# An antibody Fv meets a helix-turn-helix regulator

The starting design is an antibody Fv that sits across a mostly helical patch of its target, a helix-turn-helix transcriptional regulator from Sphingomonas. All structures and outcomes here are computed, with no assay behind them.

Target sequence: MVNFPRQQEDFVTLSEREREVLQCIAGGLSSKQCAQQLGIAPRTVERHVENLRNKLNAKNKPHLVAKALAGGHL

Starting design: VH: EVQLQESGPSLVKPSQTLSLTCSVTGDSISLNTWNWIRKFPGNKLEYMGYIFVRGITSYNPSLESRISITRDTSKNQYYLQLNSVTTEDTATYFCARNLNMSTLGYWGQGTTLTVSS VL: QAVVTQESALTTSPGETVTLTCRSSTGAITEDHYANWVQEKPDHLFTGLIGGTSNRVPGVPARFSGSLIGDKAALTITGAQTEDEAIYFCALRFSGLWVFGGGTKLTVL

Predicted structure:
């Protein structure tokens, strides 16, 4: 079998904070708006976004949302 | 200041659809997380799901085939629909708003719904 | 599905300190579980007390505090009062959804 196993987005574990950040992005909120919803600093939101993009192999926020939908995280 | 009030029928027959309304004053439902929770006889609480910004929803997997949470921002109301009910759906239903995404801070007064032939 | 377990009942006296606990079948409770405590008084009067483990909801008396103790989440009432007689539920967050414990009936005599 020469194909890579389909898996990693489907099995990636998100922290509850990462899940909340993902929900905010899917809701169209900016990092500042997300920070207000979560009660944390915008820089912390941006760090979570970067971590999410790395975990789901996404290039940007729209791609992250598409990847999250495909992986069942939304 | 934020007030949530549940409304709807007190009795529904098996196989019918349960429909409840949460009316909100003191805050806009277009923001924040708006939840449905139910309490069964015997004091067991079950989280049912939420509706979030731009209408994003998430549901308890045990209910996912039967549940729908929707909203009407012009009326400042959100709704619970539960299809194909049985007597096991007899409960007191609560709407609730998060204080922030980690906190179930504000609860409605609850509405009791009985499913009975 | 995770099972969240609480003491079924506790009795205390006015002025005493009492601690209610909350345990998860999945292992140790962490900050990522966002432990919540809610109070139910007669006629289904639910009031959020604590969220995010230790963050008091505005208007909740300072005698209520939340923490993690060992593998458990805890609600501590320092200087219990007769009006604190109620059922207390903990809730934990798993994959974006809440799971409630069975509730602890606190009697204040």
């Amino acid at each position: 079998m020469v194909n890579f196993p389909r898996q990693q987005e489907d099995f990636v574990t998100l922290s509850e904070r990462e899940r909340e950040v993902l929900q905010c992005i899917a809701g169209g909120l900016s990092s500042k708006q997300c920070a207000q919803q979560l009660g944390i600093a915008p820089r912390t939101v941006e760090r979570h976004v970067e971590n999410l993009r790395n975990k789901l192999n996404a290039k940007n926020k729209p791609h992250l949302v598409a990847k999250a939908l495909a992986g069942g995280h939304l | 200041e934020v007030q949530l009030q549940e409304s709807g029928p007190s009795l529904v027959k098996p196989s019918q659809t349960l429909s409840l309304t949460c009316s909100v004053t003191g805050d806009s439902i277009s923001l924040n997380t708006w939840n449905w929770i139910r309490k069964f006889p015997g004091n067991k609480l079950e989280y049912m799901g939420y509706i979030f910004v731009r209408g994003i929803t998430s549901y308890n997997p045990s209910l996912e085939s039967r549940i729908s949470i929707t909203r009407d921002t012009s009326k400042n109301q959100y709704y619970l629909q539960l299809n194909s009910v049985t007597t096991e759906d007899t409960a007191t239903y609560f709407c609730a708003r998060n204080l922030n995404m980690s906190t179930l801070g504000y609860w409605g007064q609850g509405t009791t719904l009985t499913v009975s032939s | 599905q995770a099972v969240v377990t609480q003491e079924s009942a506790l009795t205390t006296s006015p002025g005493e300190t009492v601690t209610l606990t909350c345990r998860s079948s999945t292992g140790a409770i962490t900050e990522d579980h966002y432990a919540n405590w809610v109070q139910e008084k007669p006629d289904h009067l639910f009031t959020g007390l604590i969220g995010g483990t230790s963050n008091r909801v505005p208007g909740v008396p300072a005698r209520f505090s939340g923490s993690l103790i060992g593998d458990k989440a805890a609600l501590t009432i320092t200087g219990a009062q007769t009006e604190d007689e109620a059922i207390y539920f903990c809730a934990l967050r798993f994959s974006g959804l809440w799971v409630f414990g069975g509730g602890t009936k606190l009697t204040v005599l």

Numbering runs sequentially along each chain. On one side of the patch, VL Asp32, Tyr34 and Arg93 gather around the target's acidic Glu16 and Glu20. On the other, VH Phe52, Val53, Arg54 and Ile56 cover the target from Gln23 to Leu29. VH Met101 lies against target Glu20 and Leu38, and VH Asn32 hydrogen-bonds to target Gln37.

Each design is built on the best so far, the baseline, and compared with it.

## Around the VH and VL loops

What is the effect on binding of VH I56L and M101A with VL F94Y?

Prediction: strongly negative. In the baseline, VH Ile56 rests on target Ala26, VH Met101 spans target Glu20 and Leu38, and VL Phe94 grazes target Glu16. Alanine cannot match methionine's reach, but the variant has no reliable pose and any of the mutations could be responsible.

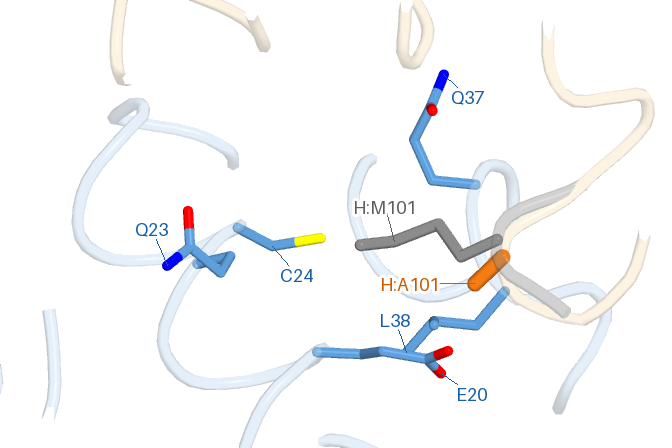
VH M101A overlaid on the baseline pose near target Glu20 and Leu38, with the old side chain gray, the new one orange and target residues blue. Only one of the repeated predictions is pictured each time, with dashes for its possible hydrogen bonds; the text counts only contacts that most of the models share.

Are VH N32D and N100T with VL D32N favourable for binding?

Prediction: neutral, so the baseline stays. VH Asp32 keeps the hydrogen bond to target Gln37, which VH Phe52 now also contacts, and VH Thr100 brushes the target from Gln36 to Gly39. VL Asn32 removes a like charge beside target Glu16 but gives up packing and a hydrogen bond there. Gains and losses may cancel.

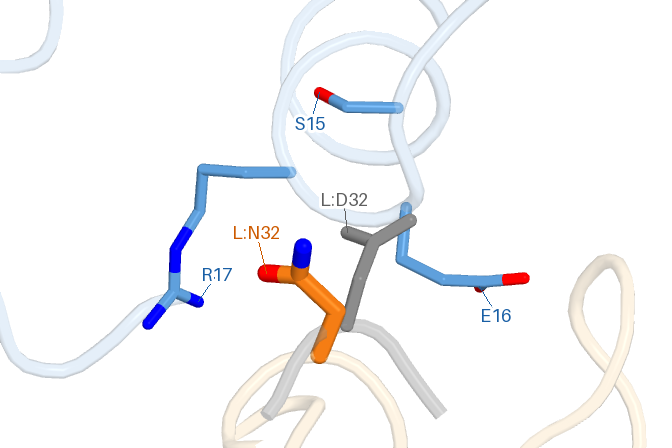
VL D32N beside target Ser15, Glu16 and Arg17.

Can the VH I56Y variant out-bind the baseline?

Prediction: no, it falls far short. Isoleucine sits against target Ala26, and with tyrosine the complex cannot be placed with confidence. This spot may lack room for a long aromatic side chain.

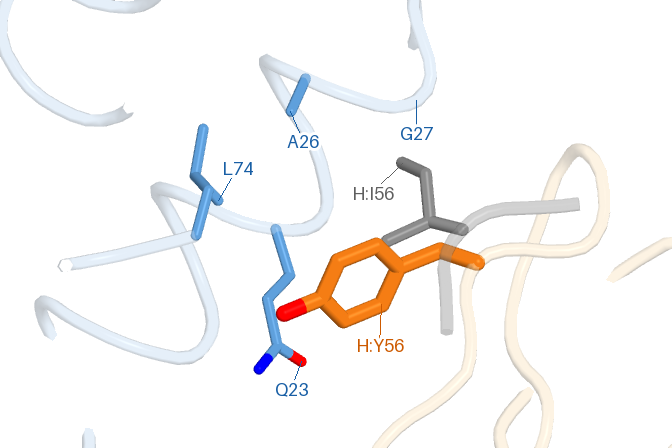
VH I56Y beside target Gln23, Ala26 and Gly27.

What do VL D32N, H33N and S95R do to binding?

Prediction: the effect is negative. In the baseline, VL Asp32 and the backbone of VL Ser95 both hydrogen-bond to target Glu16, while VL His33 makes no lasting contact. The variant's pose is too uncertain to explain the decline.

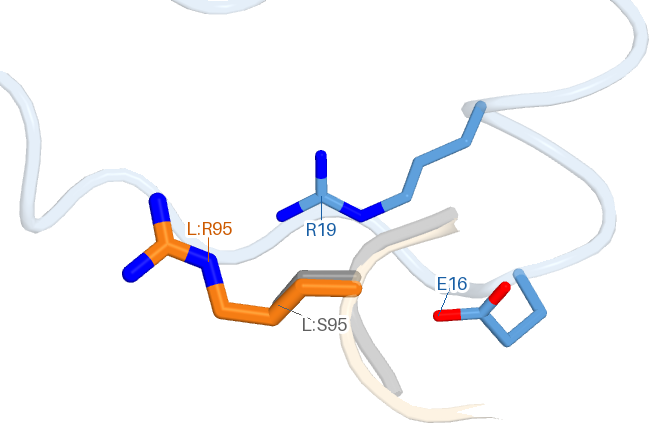
VL S95R beside target Glu16 and Arg19.

Would VH Y50R and M101R with VL D32Q be a favourable change?

Prediction: no, highly unfavourable. VH Tyr50 only skims target Gln23, but VH Met101 and VL Asp32 both press against the target. Arginine might seem to suit target Glu20, yet at VH 101 it would also bring charge against the nonpolar target Leu38. No dependable pose emerges to test that explanation.

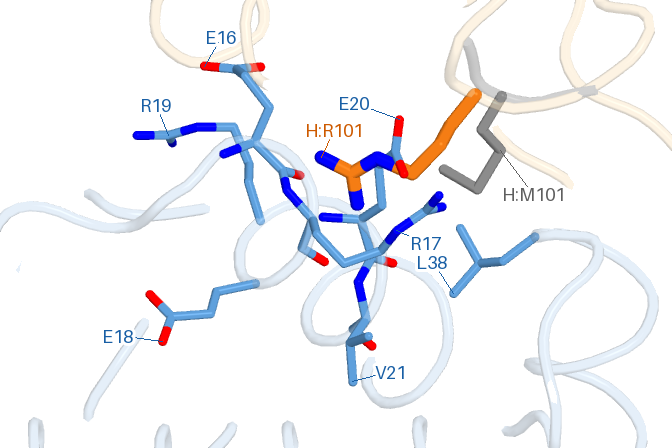
VH M101R overlaid on the baseline pose near target Glu16, Glu20 and Leu38.

Can VH V53L, R54A and M101A together beat the baseline?

Prediction: no, they fall well behind, with no settled pose. The original residues cover target Leu29, Gly27, Glu20 and Leu38. Losing VH Met101 again accompanies a large drop, though again alongside other mutations.

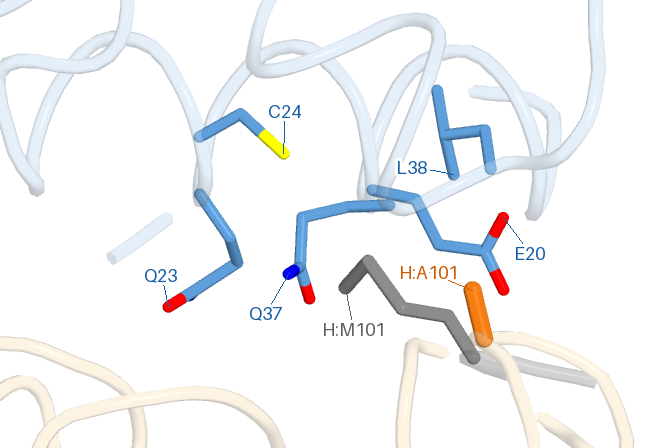
VH M101A overlaid on the baseline pose near target Glu20, Gln37 and Leu38.

## The edges of the patch

What is the effect of VH N100T alone?

Prediction: neutral, and it is not kept. Threonine, like asparagine, makes only glancing contact with target Gln37, so the interface changes little.

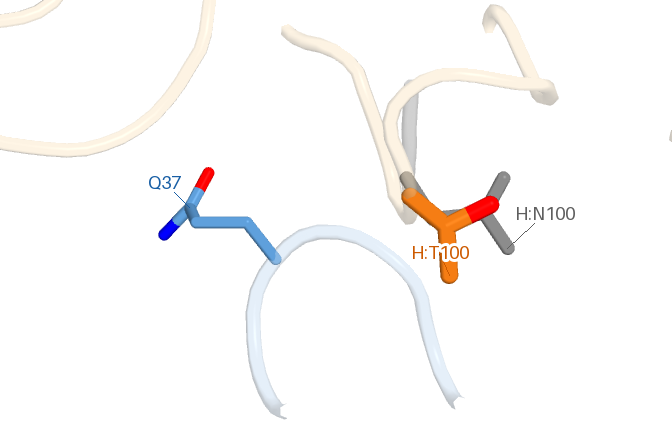
VH N100T beside target Gln37.

Is VH R54T favourable for binding?

Prediction: neither favourable nor harmful, so arginine stays. Threonine still rests on target Gly27 and adds target Leu29, while VH Val53 reaches target Gln37. Against that, VH Asn32 and VL Asp32 each lose a hydrogen bond. The arginine's charge appears dispensable.

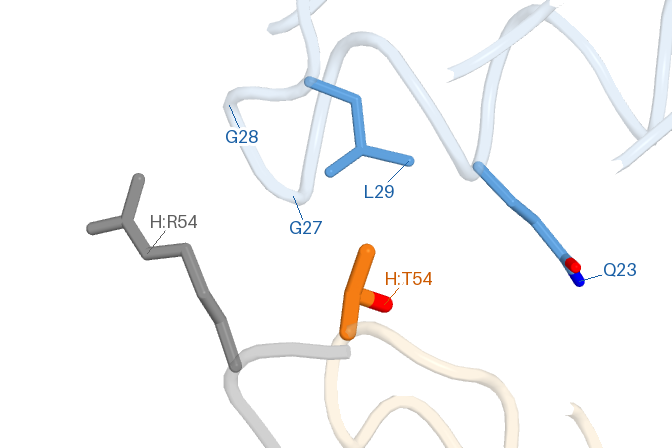
VH R54T beside target Gly27, Gly28 and Leu29.

Can the VL G96L variant out-bind the baseline?

Prediction: yes, by a wide margin, and it becomes the new baseline. Glycine offers only a backbone hydrogen bond to target Glu16. Leucine keeps that bond and lays its side chain against target Arg19, Glu20 and Gln23, while VL Ser95 also settles onto Arg19.

Those target residues have polar tips but carbon-rich stems, and covering the stems is the likely source of the gain. VL Asp32 also loses a hydrogen bond and its like-charge encounter with target Glu16.

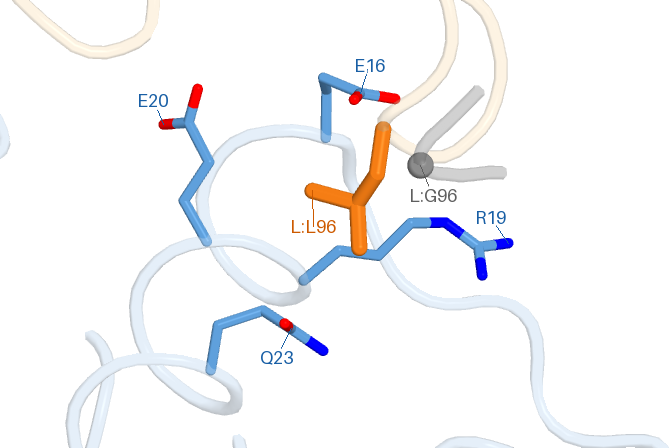
VL G96L beside target Glu16, Arg19, Glu20 and Gln23.

## The VH face, from target Gln23 to Leu38

How does VH F52D affect binding?

Prediction: very negatively. The baseline's phenylalanine ring lies across target Gln23, Cys24 and Gln37. Aspartate is small, charged and costly to bury, which may be why no convincing pose remains.

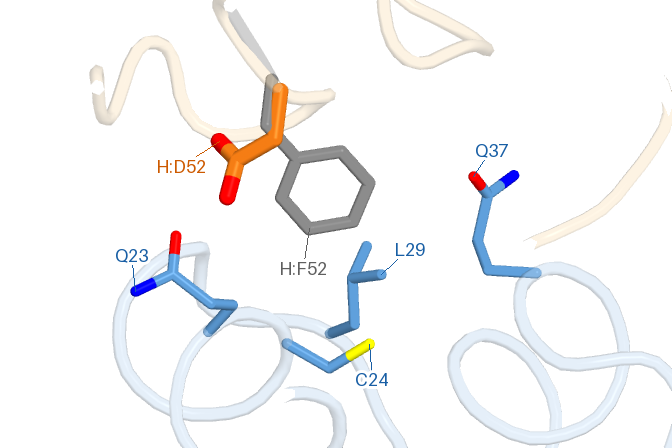
VH F52D overlaid on the baseline pose near target Gln23, Cys24 and Gln37.

Is VH N100T favourable on the present baseline?

Prediction: yes, favourable, and it is carried forward. Where asparagine only brushes target Gln37 and Leu38, threonine nestles against Leu38, plausibly helped by its methyl group. VH Met101 gains contact with target Gln37, and VL Tyr34 with target Arg17. The same mutation is neutral without VL Leu96, so its value seems to depend on how the rest of the Fv is seated.

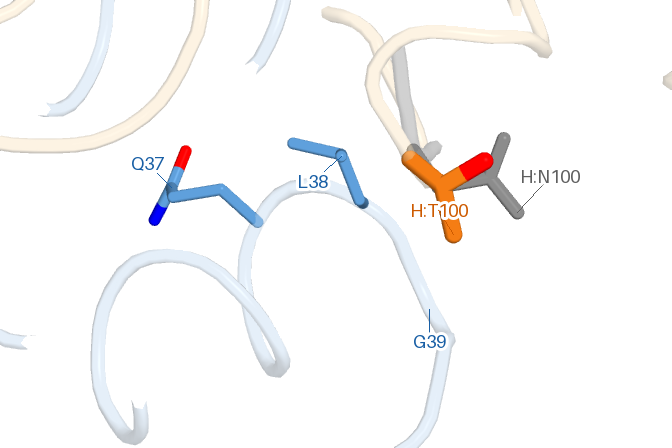
VH N100T beside target Gln37, Leu38 and Gly39.

## Along the helix carrying target Glu20 and Gln23

Can VH L31F with VL Y34M and L96I out-bind the baseline?

Prediction: no, it falls far short. VH Phe31 gains packing on target Leu29, but VL Met34 cannot replace tyrosine's hydrogen bond to target Glu20. VL Ile96, branched closer to the backbone than leucine, no longer reaches target Gln23. Either loss could matter, and this design does not separate them.

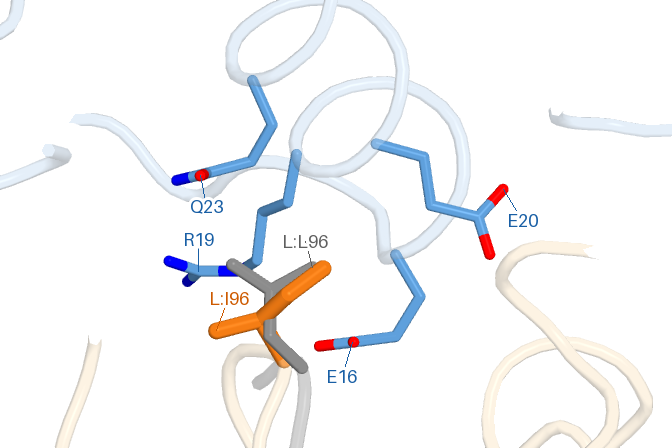
VL L96I beside target Arg19, Glu20 and Gln23.

What is the effect of VH F52W with VL Y34N and L96I?

Prediction: strongly negative, with no trustworthy pose. Tryptophan may crowd target Gln23 and Cys24, asparagine may be too short to bond with target Glu20, and isoleucine reshapes the contact along the helix. Each is only a candidate cause.

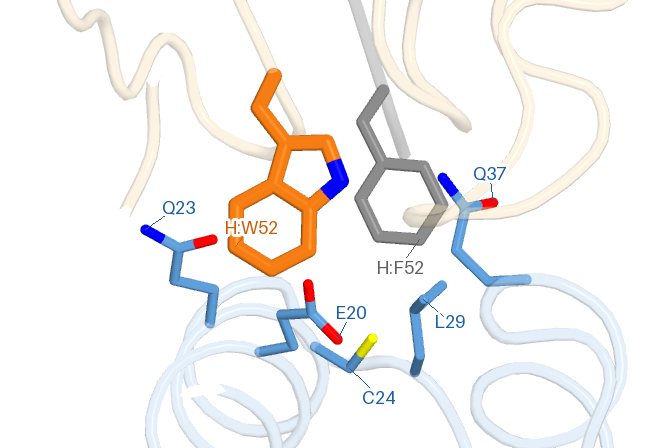
VH F52W beside target Gln23, Cys24 and Gln37.

Is VH F52Y on its own a favourable change?

Prediction: no, highly unfavourable. Adding just a hydroxyl to the ring that covers target Gln23, Cys24 and Gln37 leaves the pose unresolved. Taken with the aspartate and tryptophan designs, this suggests a snug site that wants a nonpolar ring of phenylalanine's size.

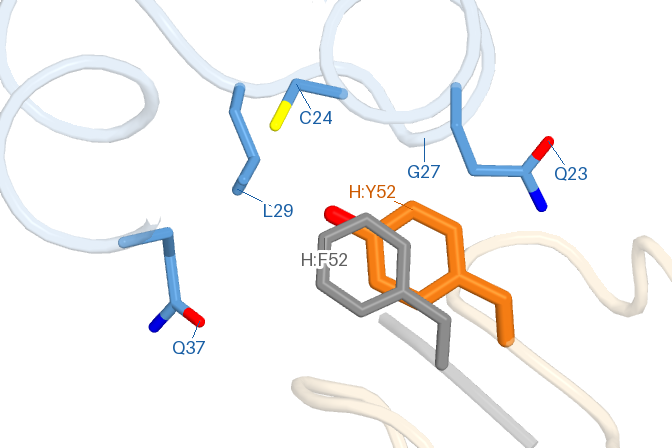
VH F52Y beside target Gln23, Cys24, Leu29 and Gln37.

Can VL Y34Q, F94D and S95R together out-bind the baseline?

Prediction: yes, they can, and all three join the baseline. VL Gln34 sheds tyrosine's packing but keeps the hydrogen bond to target Glu20. VL Arg95 preserves serine's contacts with target Glu16 and Arg19, and VL Asp32 regains its hold on target Ser15 and Glu16.

However, VL Asp94 puts a like charge near target Glu16, and VL Arg93 loses its salt bridge to that residue. The contacts do not clearly explain the gain, and no single mutation can claim it.

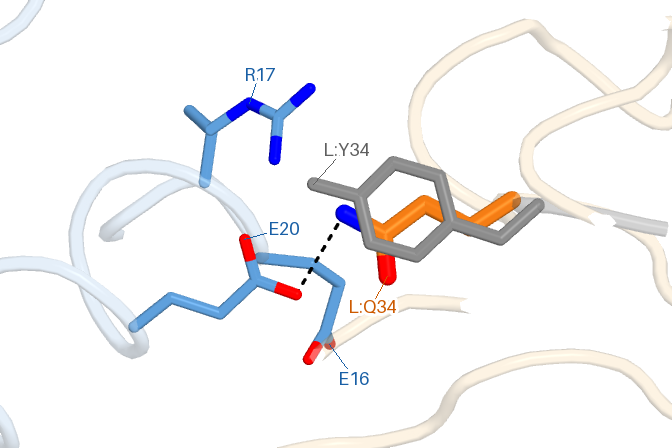
VL Y34Q beside target Glu16, Arg17 and Glu20.

## Between target Glu20 and Gln37

What does VH M101P do to binding?

Prediction: the effect is strongly negative. Methionine lies against target Glu20, Gln37 and Leu38, and its backbone hydrogen-bonds to that of Gln37. Proline has less reach, lacks a backbone NH and constrains the loop, any of which could explain why no reliable pose forms.

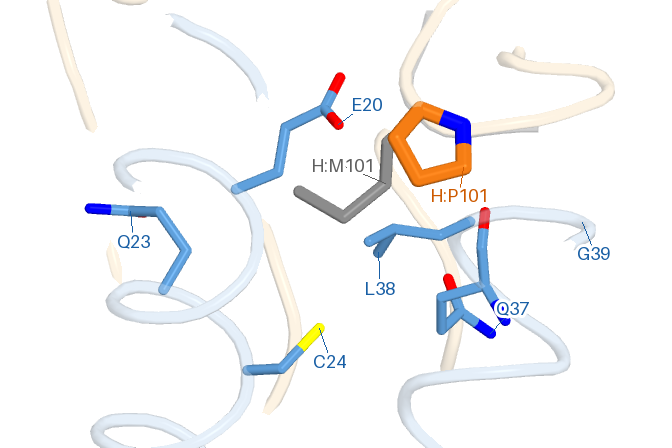
VH M101P overlaid on the baseline pose near target Glu20, Gln37 and Leu38.

Are VH N32S and Y50F with VL R93K favourable for binding?

Prediction: no, unfavourable. VH Ser32 keeps the backbone hydrogen bond to target Gln37 but loses the side-chain one. VH Phe50 lacks the hydroxyl that bonds to target Gln23 in this baseline. VL Lys93 retains the salt bridge to target Glu20, so the missing VH bonds are the likelier cause.

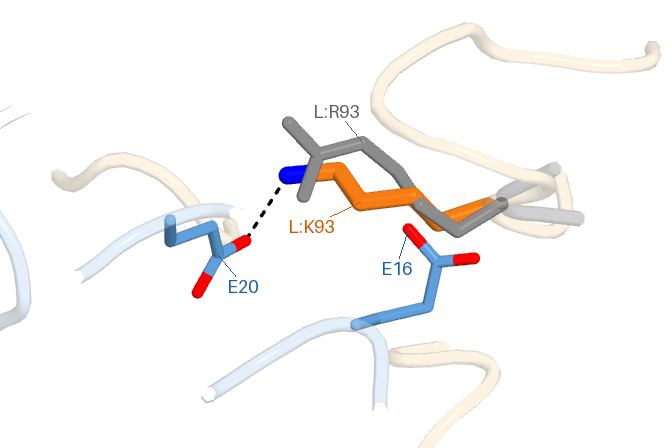
VL R93K beside target Glu16 and Glu20.

## The whole interface

The best design carries VH N100T with VL Y34Q, F94D, S95R and G96L. Its modelled interface is confident, and it is predicted to bind far better than the start.

Final design: VH: EVQLQESGPSLVKPSQTLSLTCSVTGDSISLNTWNWIRKFPGNKLEYMGYIFVRGITSYNPSLESRISITRDTSKNQYYLQLNSVTTEDTATYFCARNLTMSTLGYWGQGTTLTVSS VL: QAVVTQESALTTSPGETVTLTCRSSTGAITEDHQANWVQEKPDHLFTGLIGGTSNRVPGVPARFSGSLIGDKAALTITGAQTEDEAIYFCALRDRLLWVFGGGTKLTVL

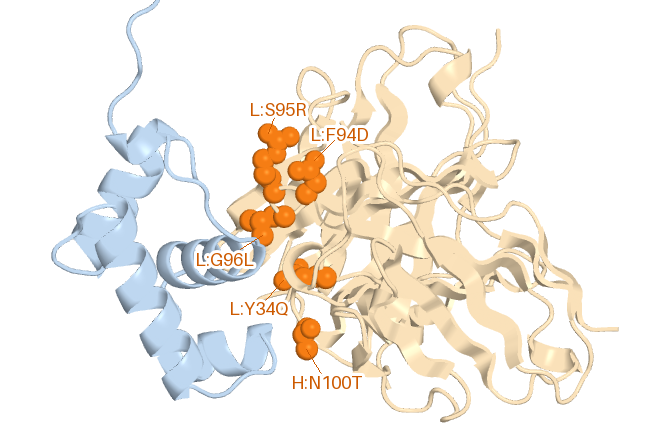
The final complex, with the target pale blue, the binder pale orange and side chains that differ from the start as orange spheres.

The predictions favour closely fitted nonpolar contacts. The clearest are leucine at VL 96, against target Arg19, Glu20 and Gln23, and phenylalanine at VH 52, over target Gln23 and Cys24. They also favour isoleucine at VH 56 on target Ala26 and a long, flexible methionine at VH 101. Once VL Leu96 is present, threonine at VH 100 adds packing on target Leu38.

Around these, the predictions favour polar partners: a hydrogen-bonding side chain at VL 34 and a positive one at VL 93 for target Glu20, VH Asn32 for target Gln37, and VH Tyr50 for target Gln23. That evidence is softer because it comes from combined mutations.

The changes to avoid, by the same predictions, are extra bulk or polarity at VH 52, a large ring at VH 56, and short, charged or rigid replacements at VH 101.